A binder for this site on the SCP2 domain-containing protein from Actinomycetota faces a mixed surface. Nonpolar side chains on the target's helices lie among charged residues, beside a strand and loops with exposed polar groups. Covering nonpolar surface is generally favorable, but taking water from a polar group carries a cost unless something replaces it.

Target sequence: MASVDECRQALHDLAARLDANAETRGKLDLDRTLACRVTDLGTAFHARLTGGRLVDITDGDDPKAKIALTAASDDLIALVTGKLDVTKAVASRQVSIKANPFDLLKLRKLL

Starting design, a 68-residue minibinder: QFFELKEDFTRSERIRVMGLFFLSMGTPFGYFLYLQLLEFVKSPTEEEFEEAYEQFKEAYKKAVEANQ

Predicted starting complex, target first:
């Protein structure tokens, strides 16, 4: 079980990695609100995915987010650090994603 | 495999061609997207569905161009 602070830092670390990669590959043509709901902590984060960058990471849920991830704290850390494959995690029901599948197709490089 | 996208496709036909697009990828990721499509189409707003179909048409056009 990770802490809220560990989850927040992992999201900021992901944002930094996406920033480093955005200049070396083509921009994603996608601008979406994101929510990340952490089941075992009873908390959430929201952000915006735009141009292949993750920005405006904020505590709290966005119930209208266009892309929503639901996971336990340890699974969230594993996903954002690349230790857990998102496709396998969703198939095994370890995590849940609610999204337009064509948005997920555009995000293939980041997944 | 490419097929004609008719302007007057019904909603059901549109869902079917979007599903075929993902299945035709022939990968576990394509199958994952197909399953996500099946969940997505259960309760989208009209705007959400139309946006997804426009994204499909764009992805399909790029796939056709890549095979020319």
């Amino acid at each position: 079980m990770a802490s809220v602070d560990e989850c927040r830092q992992a999201l900021h670390d992901l944002a930094a990695r996406l920033d480093a990669n955005a200049e070396t590959r083509g921009k994603l043509d996608l601008d979406r609100t994101l929510a990340c709901r952490v089941t075992d902590l009873g908390t959430a984060f929201h952000a915006r995915l735009t141009g292949g960058r993750l920005v405006d990471i904020t505590d709290g849920d966005d119930p209208k987010a266009k892309i929503a991830l639901t996971a336990a704290s340890d699974d969230l850390i594993a996903l954002v650090t690349g230790k857990l494959d998102v496709t396998k995690a969703v198939a095994s029901r370890q995590v849940s994603i609610k999204a337009n599948p064509f948005d997920l197709l555009k995000l293939r490089k980041l997944l | 495999q490419f097929f004609e996208l008719k302007e007057d496709f019904t909603r059901s036909e549109r869902i079917r061609v979007m599903g075929l697009f993902f299945l035709s990828m022939g990968t576990p990721f394509g199958y994952f997207l197909y399953l996500q499509l099946l969940e997505f189409v259960k309760s989208p707003t009209e705007e959400e569905f139309e946006e997804a179909y426009e994204q499909f048409k764009e992805a399909y056009k790029k796939a056709v161009e890549a095979n020319q």

All structures and binding outcomes here are computed predictions, not measurements. Substitutions are always in the binder, and each variant is compared with the parent, the best design up to that point.

## Variant 1: F22Y

F22, in the binder's first helix, packs against target P101 and F102. What does adding a hydroxyl with F22Y do?

Predicted binding is sharply reduced. Y22 keeps that packing and hydrogen-bonds to the backbone of target F102, while binder F29 gains contact with target T87 and binder A59 with target F102. These gains do not explain the result. Possibly the site has little room for the hydroxyl, or burying it costs more than the bond repays.

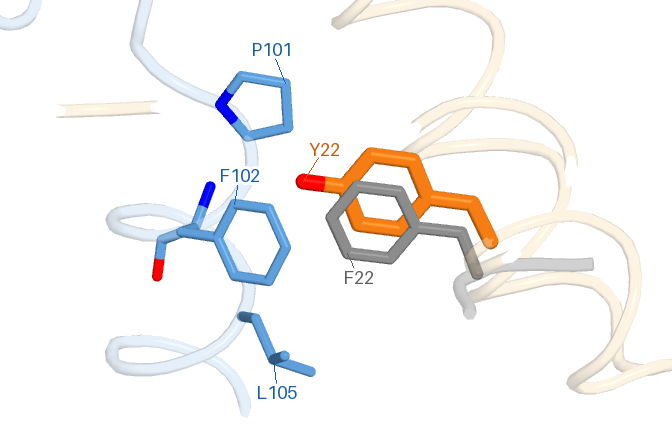
F22Y beside target P101, F102 and L105, with the old side chain gray, the new one orange and target residues blue. Throughout, dashed lines are the polar contacts of just the one model drawn; the discussion ignores those that don't recur across predictions.

## Variant 2: F40Y/Y53W

Binder F40, in the second helix, rests on target N100 and P101, while Y53, in the third, makes no lasting target contact. How does F40Y/Y53W fare?

Predicted affinity rises, and this variant becomes the parent. Y40 keeps the old packing and also reaches target A99, while W53 stays clear of the target. Wider coverage of the target loop is a plausible cause, but W53 could act through the binder's fold, so neither substitution can take the credit alone.

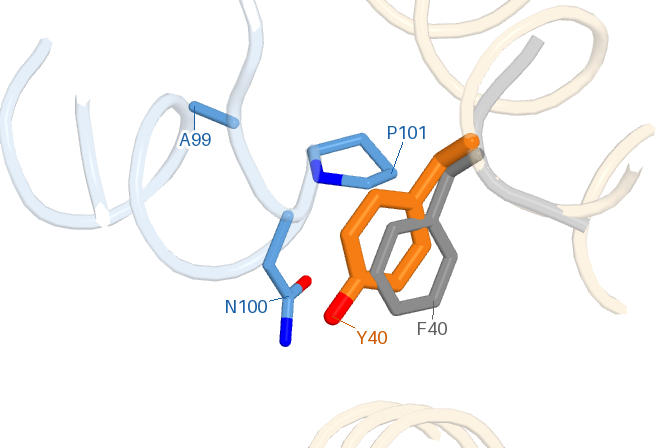
F40Y beside target A99, N100 and P101.

## Variant 3: R16E

R16, in the binder's first helix, has no steady partner on the target. Does reversing its charge with R16E matter?

Predicted binding is essentially unchanged, and the parent stays. E16 has no partner either, so this charge probably lies too far away to count.

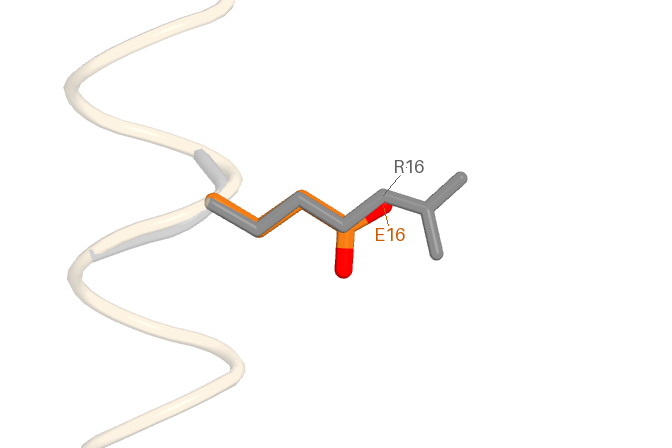
R16E, with no target residue near enough to show.

## Variant 4: F29D

Binder F29, early in the second helix, lies against target L105 and R108. What happens when F29D puts a carboxylate there?

The predicted effect is strongly negative, and no reliable bound arrangement emerges. Although aspartate can pair with arginine, the ring probably serves to cover the leucine and the arginine's hydrocarbon stem, which a short, charged side chain cannot do.

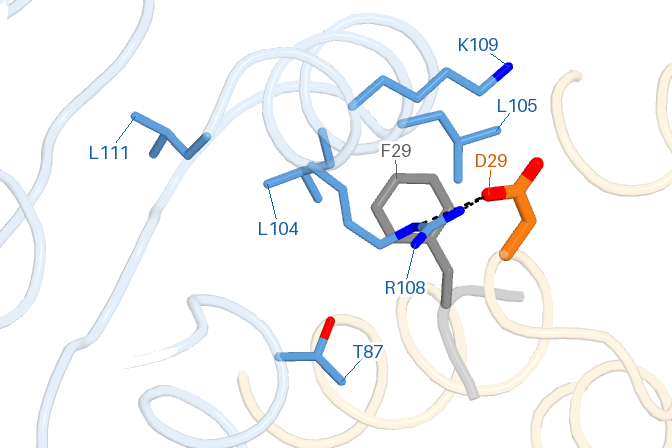
F29D among target T87, L104, L105, R108, K109 and L111.

## Variant 5: L33M

In the binder's second helix, L33 sits among target P101, L104 and L105. How does the unbranched side chain of L33M compare?

Predicted affinity falls. M33 touches the same residues, but binder F32 loses contact with target L104. Leucine's branched shape may fill this space more snugly and support the neighboring packing.

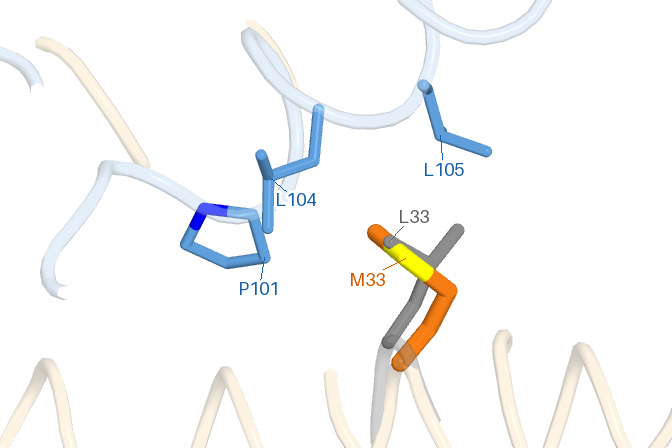
L33M beside target P101, L104 and L105.

## Variant 6: F22V

Binder F22 spans target P101 and F102. What follows from the smaller side chain of F22V?

Predicted binding is reduced. V22 reaches target F102 but no longer P101, suggesting that valine underfills the site. Elsewhere, binder M25 meets target L105, and binder E48 loses its salt bridge to target K66. Binder E58 pairs with target K106 but also approaches the like-charged target D29.

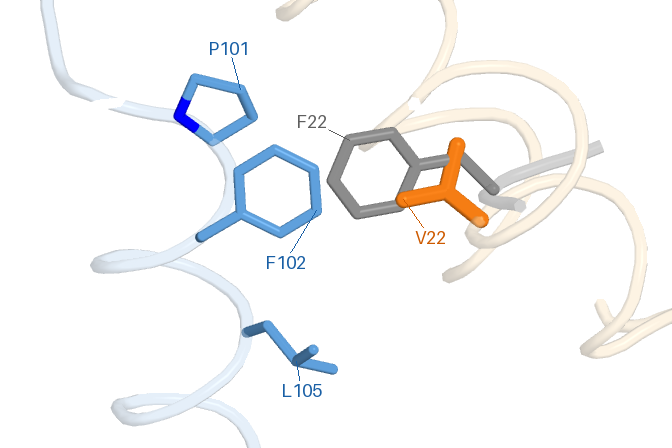
F22V beside target P101, F102 and L105.

## Variant 7: L33Q

Binder L33 contacts the nonpolar target residues P101, L104 and L105. What is the effect of introducing an amide with L33Q?

Predicted affinity falls steeply. Q33 still touches target P101 and hydrogen-bonds to its backbone, but loses both leucines. The bond probably cannot repay the lost packing and the cost of taking an amide out of water.

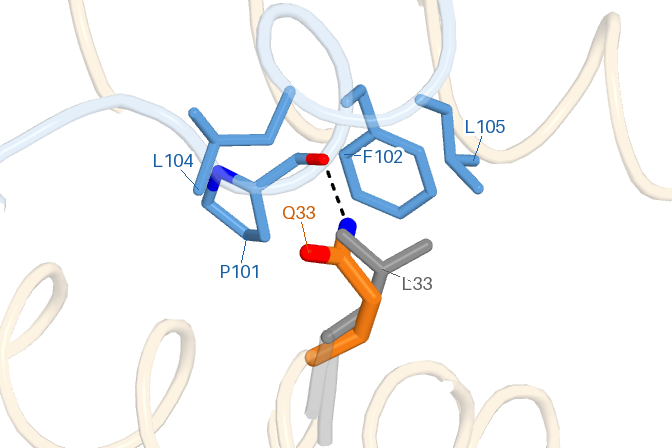
L33Q beside target P101, F102, L104 and L105.

## Variant 8: Y40N

Binder Y40 lies across target A99, N100 and P101. How does the small, polar side chain of Y40N perform?

Predicted binding is greatly reduced. N40 hydrogen-bonds to the backbone of target A99 but gives up the ring's packing. Since phenylalanine also packs here, broad aromatic coverage seems to be what this loop favors.

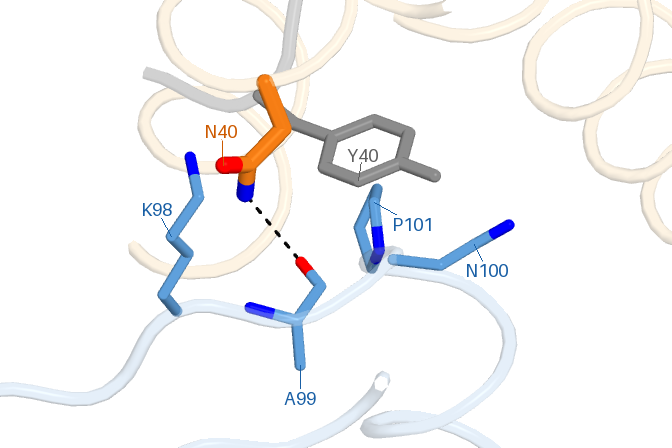
Y40N beside target K98, A99, N100 and P101.

## Variant 9: L37R/A52V

L37, in the binder's second helix, packs against target P101, and A52, in the third, only grazes target N100 and F102. What does L37R/A52V bring?

The predicted effect is strongly negative. R37 finds no steady contact, while V52 packs against target N100 and F102. Binder A59 also reaches target F102, but binder M18 and F21 lose it, and binder Q55 loses its hydrogen bond to target D103. Uncovering the proline or crowding the target's phenylalanine could each be responsible.

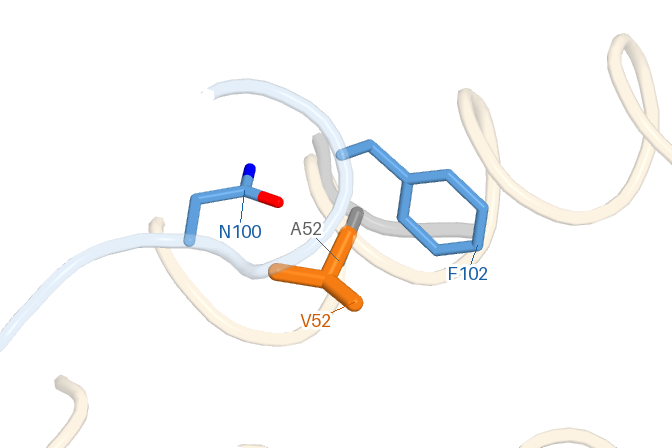
A52V, from L37R/A52V, beside target N100 and F102.

## Variant 10: F29L/L37Y

Binder F29 covers target L105 and R108, and binder L37 touches target P101. What happens when F29L/L37Y removes one ring and adds another?

Predicted affinity falls. L29 retains target R108 but loses L105, which binder F21 now touches, and Y37 stays on target P101. Binder E48 parts from target K66, while binder E58 pairs with target K106 and nears target D29. Leucine's shorter reach may be the cause, though tyrosine could share the blame.

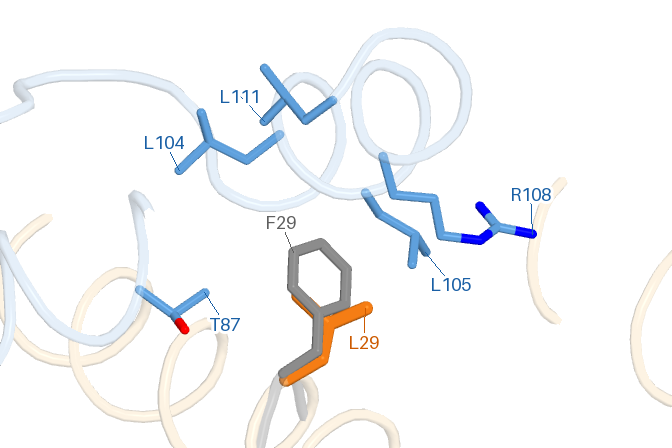
F29L, from F29L/L37Y, among target T87, L104, L105, R108 and L111.

## Variant 11: Y40D/Q55A

Binder Y40 covers target A99, N100 and P101. Q55, in the binder's third helix, hydrogen-bonds to target N100 and D103 and leans on target F102. How does Y40D/Q55A compare?

Predicted binding is severely reduced, with no dependable model of the complex. Aspartate lacks the ring and alanine lacks the amide, so both sides of target N100 probably lose support. Their separate costs are unknown.

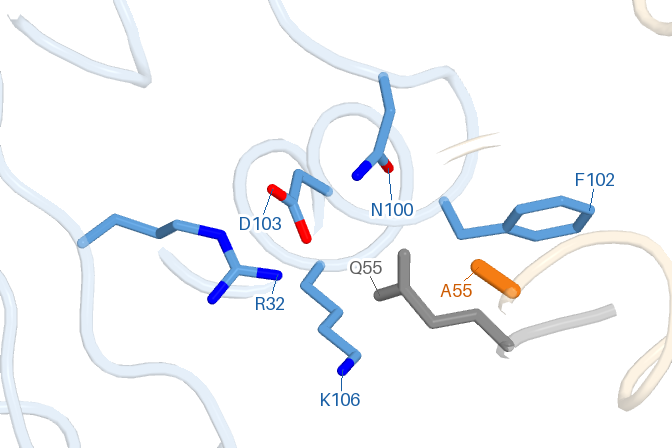
Q55A, from Y40D/Q55A, near target R32, N100, F102, D103 and K106.

## Variant 12: Q36D

Q36, in the binder's second helix, hydrogen-bonds to the backbone of target I97 and touches target L104. What does the shorter, acidic side chain of Q36D do?

Predicted affinity holds about level, and the parent is retained. D36 loses the hydrogen bond but packs against target P101 and L104. Either the bond contributes little or the new packing offsets its loss.

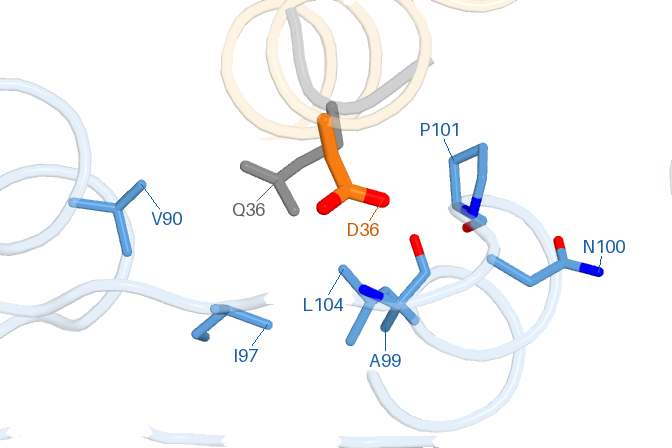
Q36D among target V90, I97, A99, N100, P101 and L104.

## Variant 13: L37E/Q55E

Binder L37 rests on target P101, while binder Q55 bonds to target N100 and D103 and touches F102. What comes of making both acidic with L37E/Q55E?

Predicted affinity drops sharply, and the binder's placement becomes uncertain. E37 would bring charge against a nonpolar ring, while E55 would lose the amide's hydrogen-bond donor and face the negative target D103. Either could account for the result.

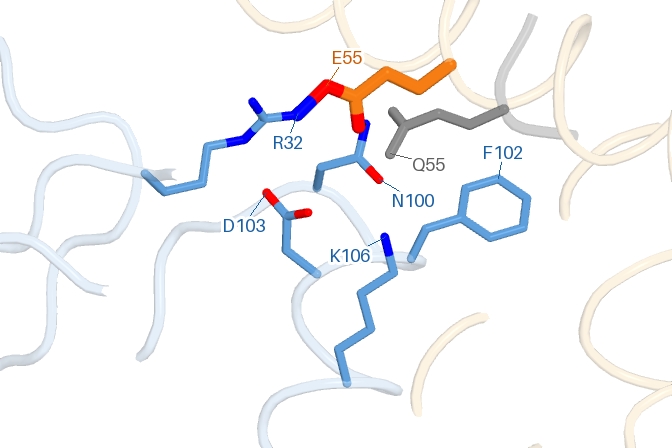
Q55E, from L37E/Q55E, near target R32, N100, F102, D103 and K106.

## Variant 14: E39K

E39, in the binder's second helix, makes no lasting target contact. Does reversing its charge with E39K matter?

Predicted binding is improved, and this variant becomes the parent, carrying F40Y/Y53W with it. K39 hydrogen-bonds to the backbone of target I97, while binder Q36 loses its bond there. Lysine can donate to a backbone carbonyl, as glutamate cannot, and its length and charge may make it a better partner for this strand than Q36.

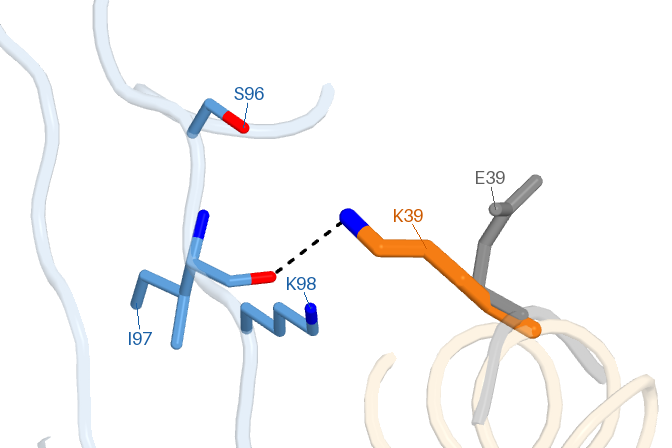
E39K beside target S96, I97 and K98.

## Variant 15: F22M/L33V

Binder F22 touches target P101 and F102, and binder L33 touches target P101, L104 and L105. How does F22M/L33V, which keeps both nonpolar, fare?

The predicted effect is large and negative. M22 keeps the old partners, but V33 misses target L104. Binder F21 also loses target F102, and binder E48 loses target K66. Shape appears to matter as well as nonpolar character, though the two substitutions cannot be separated.

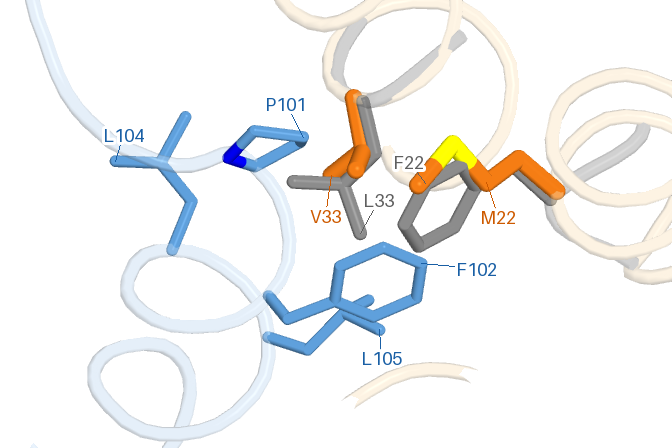
F22M/L33V beside target P101, F102, L104 and L105.

## Variant 16: D8N/P28S

D8, in a binder loop, has no steady target contact, and P28, in the second helix, just brushes target T87. What does D8N/P28S do?

Predicted binding stays about the same, so the parent remains. Neither new residue engages the target, suggesting that the proline's light touch contributes little.

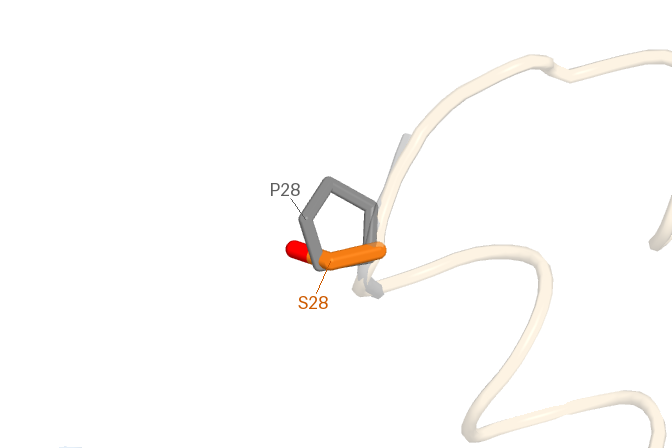
P28S, from D8N/P28S, with no target residue close enough to draw.

## Variant 17: F22W

Binder F22 lies against target P101 and F102. How does the larger ring system of F22W perform?

Predicted affinity falls a long way, and the modeled complex is no longer reliable. Tryptophan may simply be too bulky. Together with the tyrosine and valine results, this suggests a space closely matched to phenylalanine.

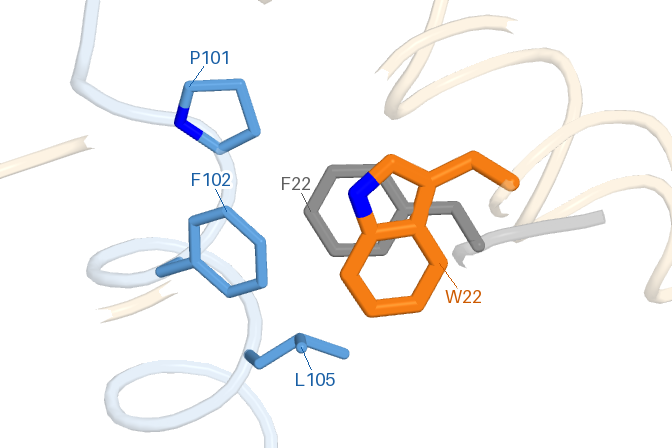
F22W beside target P101, F102 and L105.

## Variant 18: R16E

Binder R16 still lacks a steady target contact. What does R16E do now that the parent carries K39?

The predicted effect is again neutral, and the parent is kept. E16 makes no lasting contact, consistent with a position outside the interface.

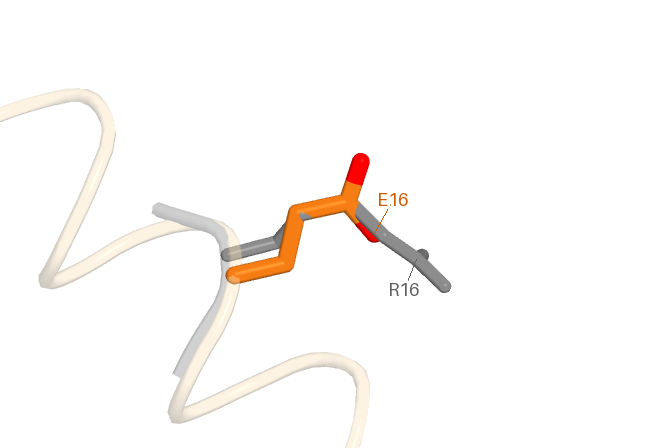
R16E, with no target residue within drawing range.

## What the target wants from a binder

The best design carries E39K/F40Y/Y53W. Its predicted binding is improved over the starting design, and its interface is modeled with confidence.

Final sequence: QFFELKEDFTRSERIRVMGLFFLSMGTPFGYFLYLQLLKYVKSPTEEEFEEAWEQFKEAYKKAVEANQ

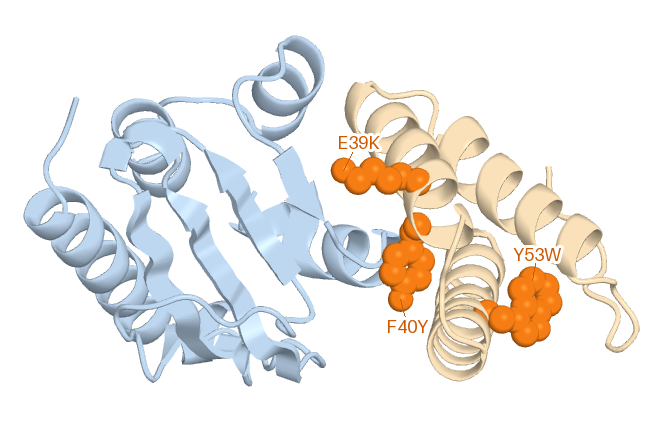
The whole final complex, with the target pale blue, the binder pale orange and side chains that differ from the start as orange spheres.

The predictions favor closely fitted nonpolar packing around target P101, F102, L104 and L105. They prefer phenylalanine at binder position 22, leucine at 33 and the phenylalanine at 29, which in the final model covers target T87, L105, R108 and L111. Binder M18, F21, F32 and F56 complete this surface but were never substituted.

At the rim, they favor an aromatic ring at binder position 40 over target A99, N100 and P101, and lysine at 39 to reach the backbone of target I97. Binder L37 and Q55 look worth keeping, although they were changed only alongside other residues. Salt bridges from binder E48 to target K66 and binder E51 to target R32 are present but were not tested directly. The substitutions tried at binder positions 8, 16, 28 and 36 make little predicted difference.

The predictions argue against polar or charged groups in the nonpolar center, against enlarging or shrinking side chains that already fit, and against giving up broad packing for a hydrogen bond.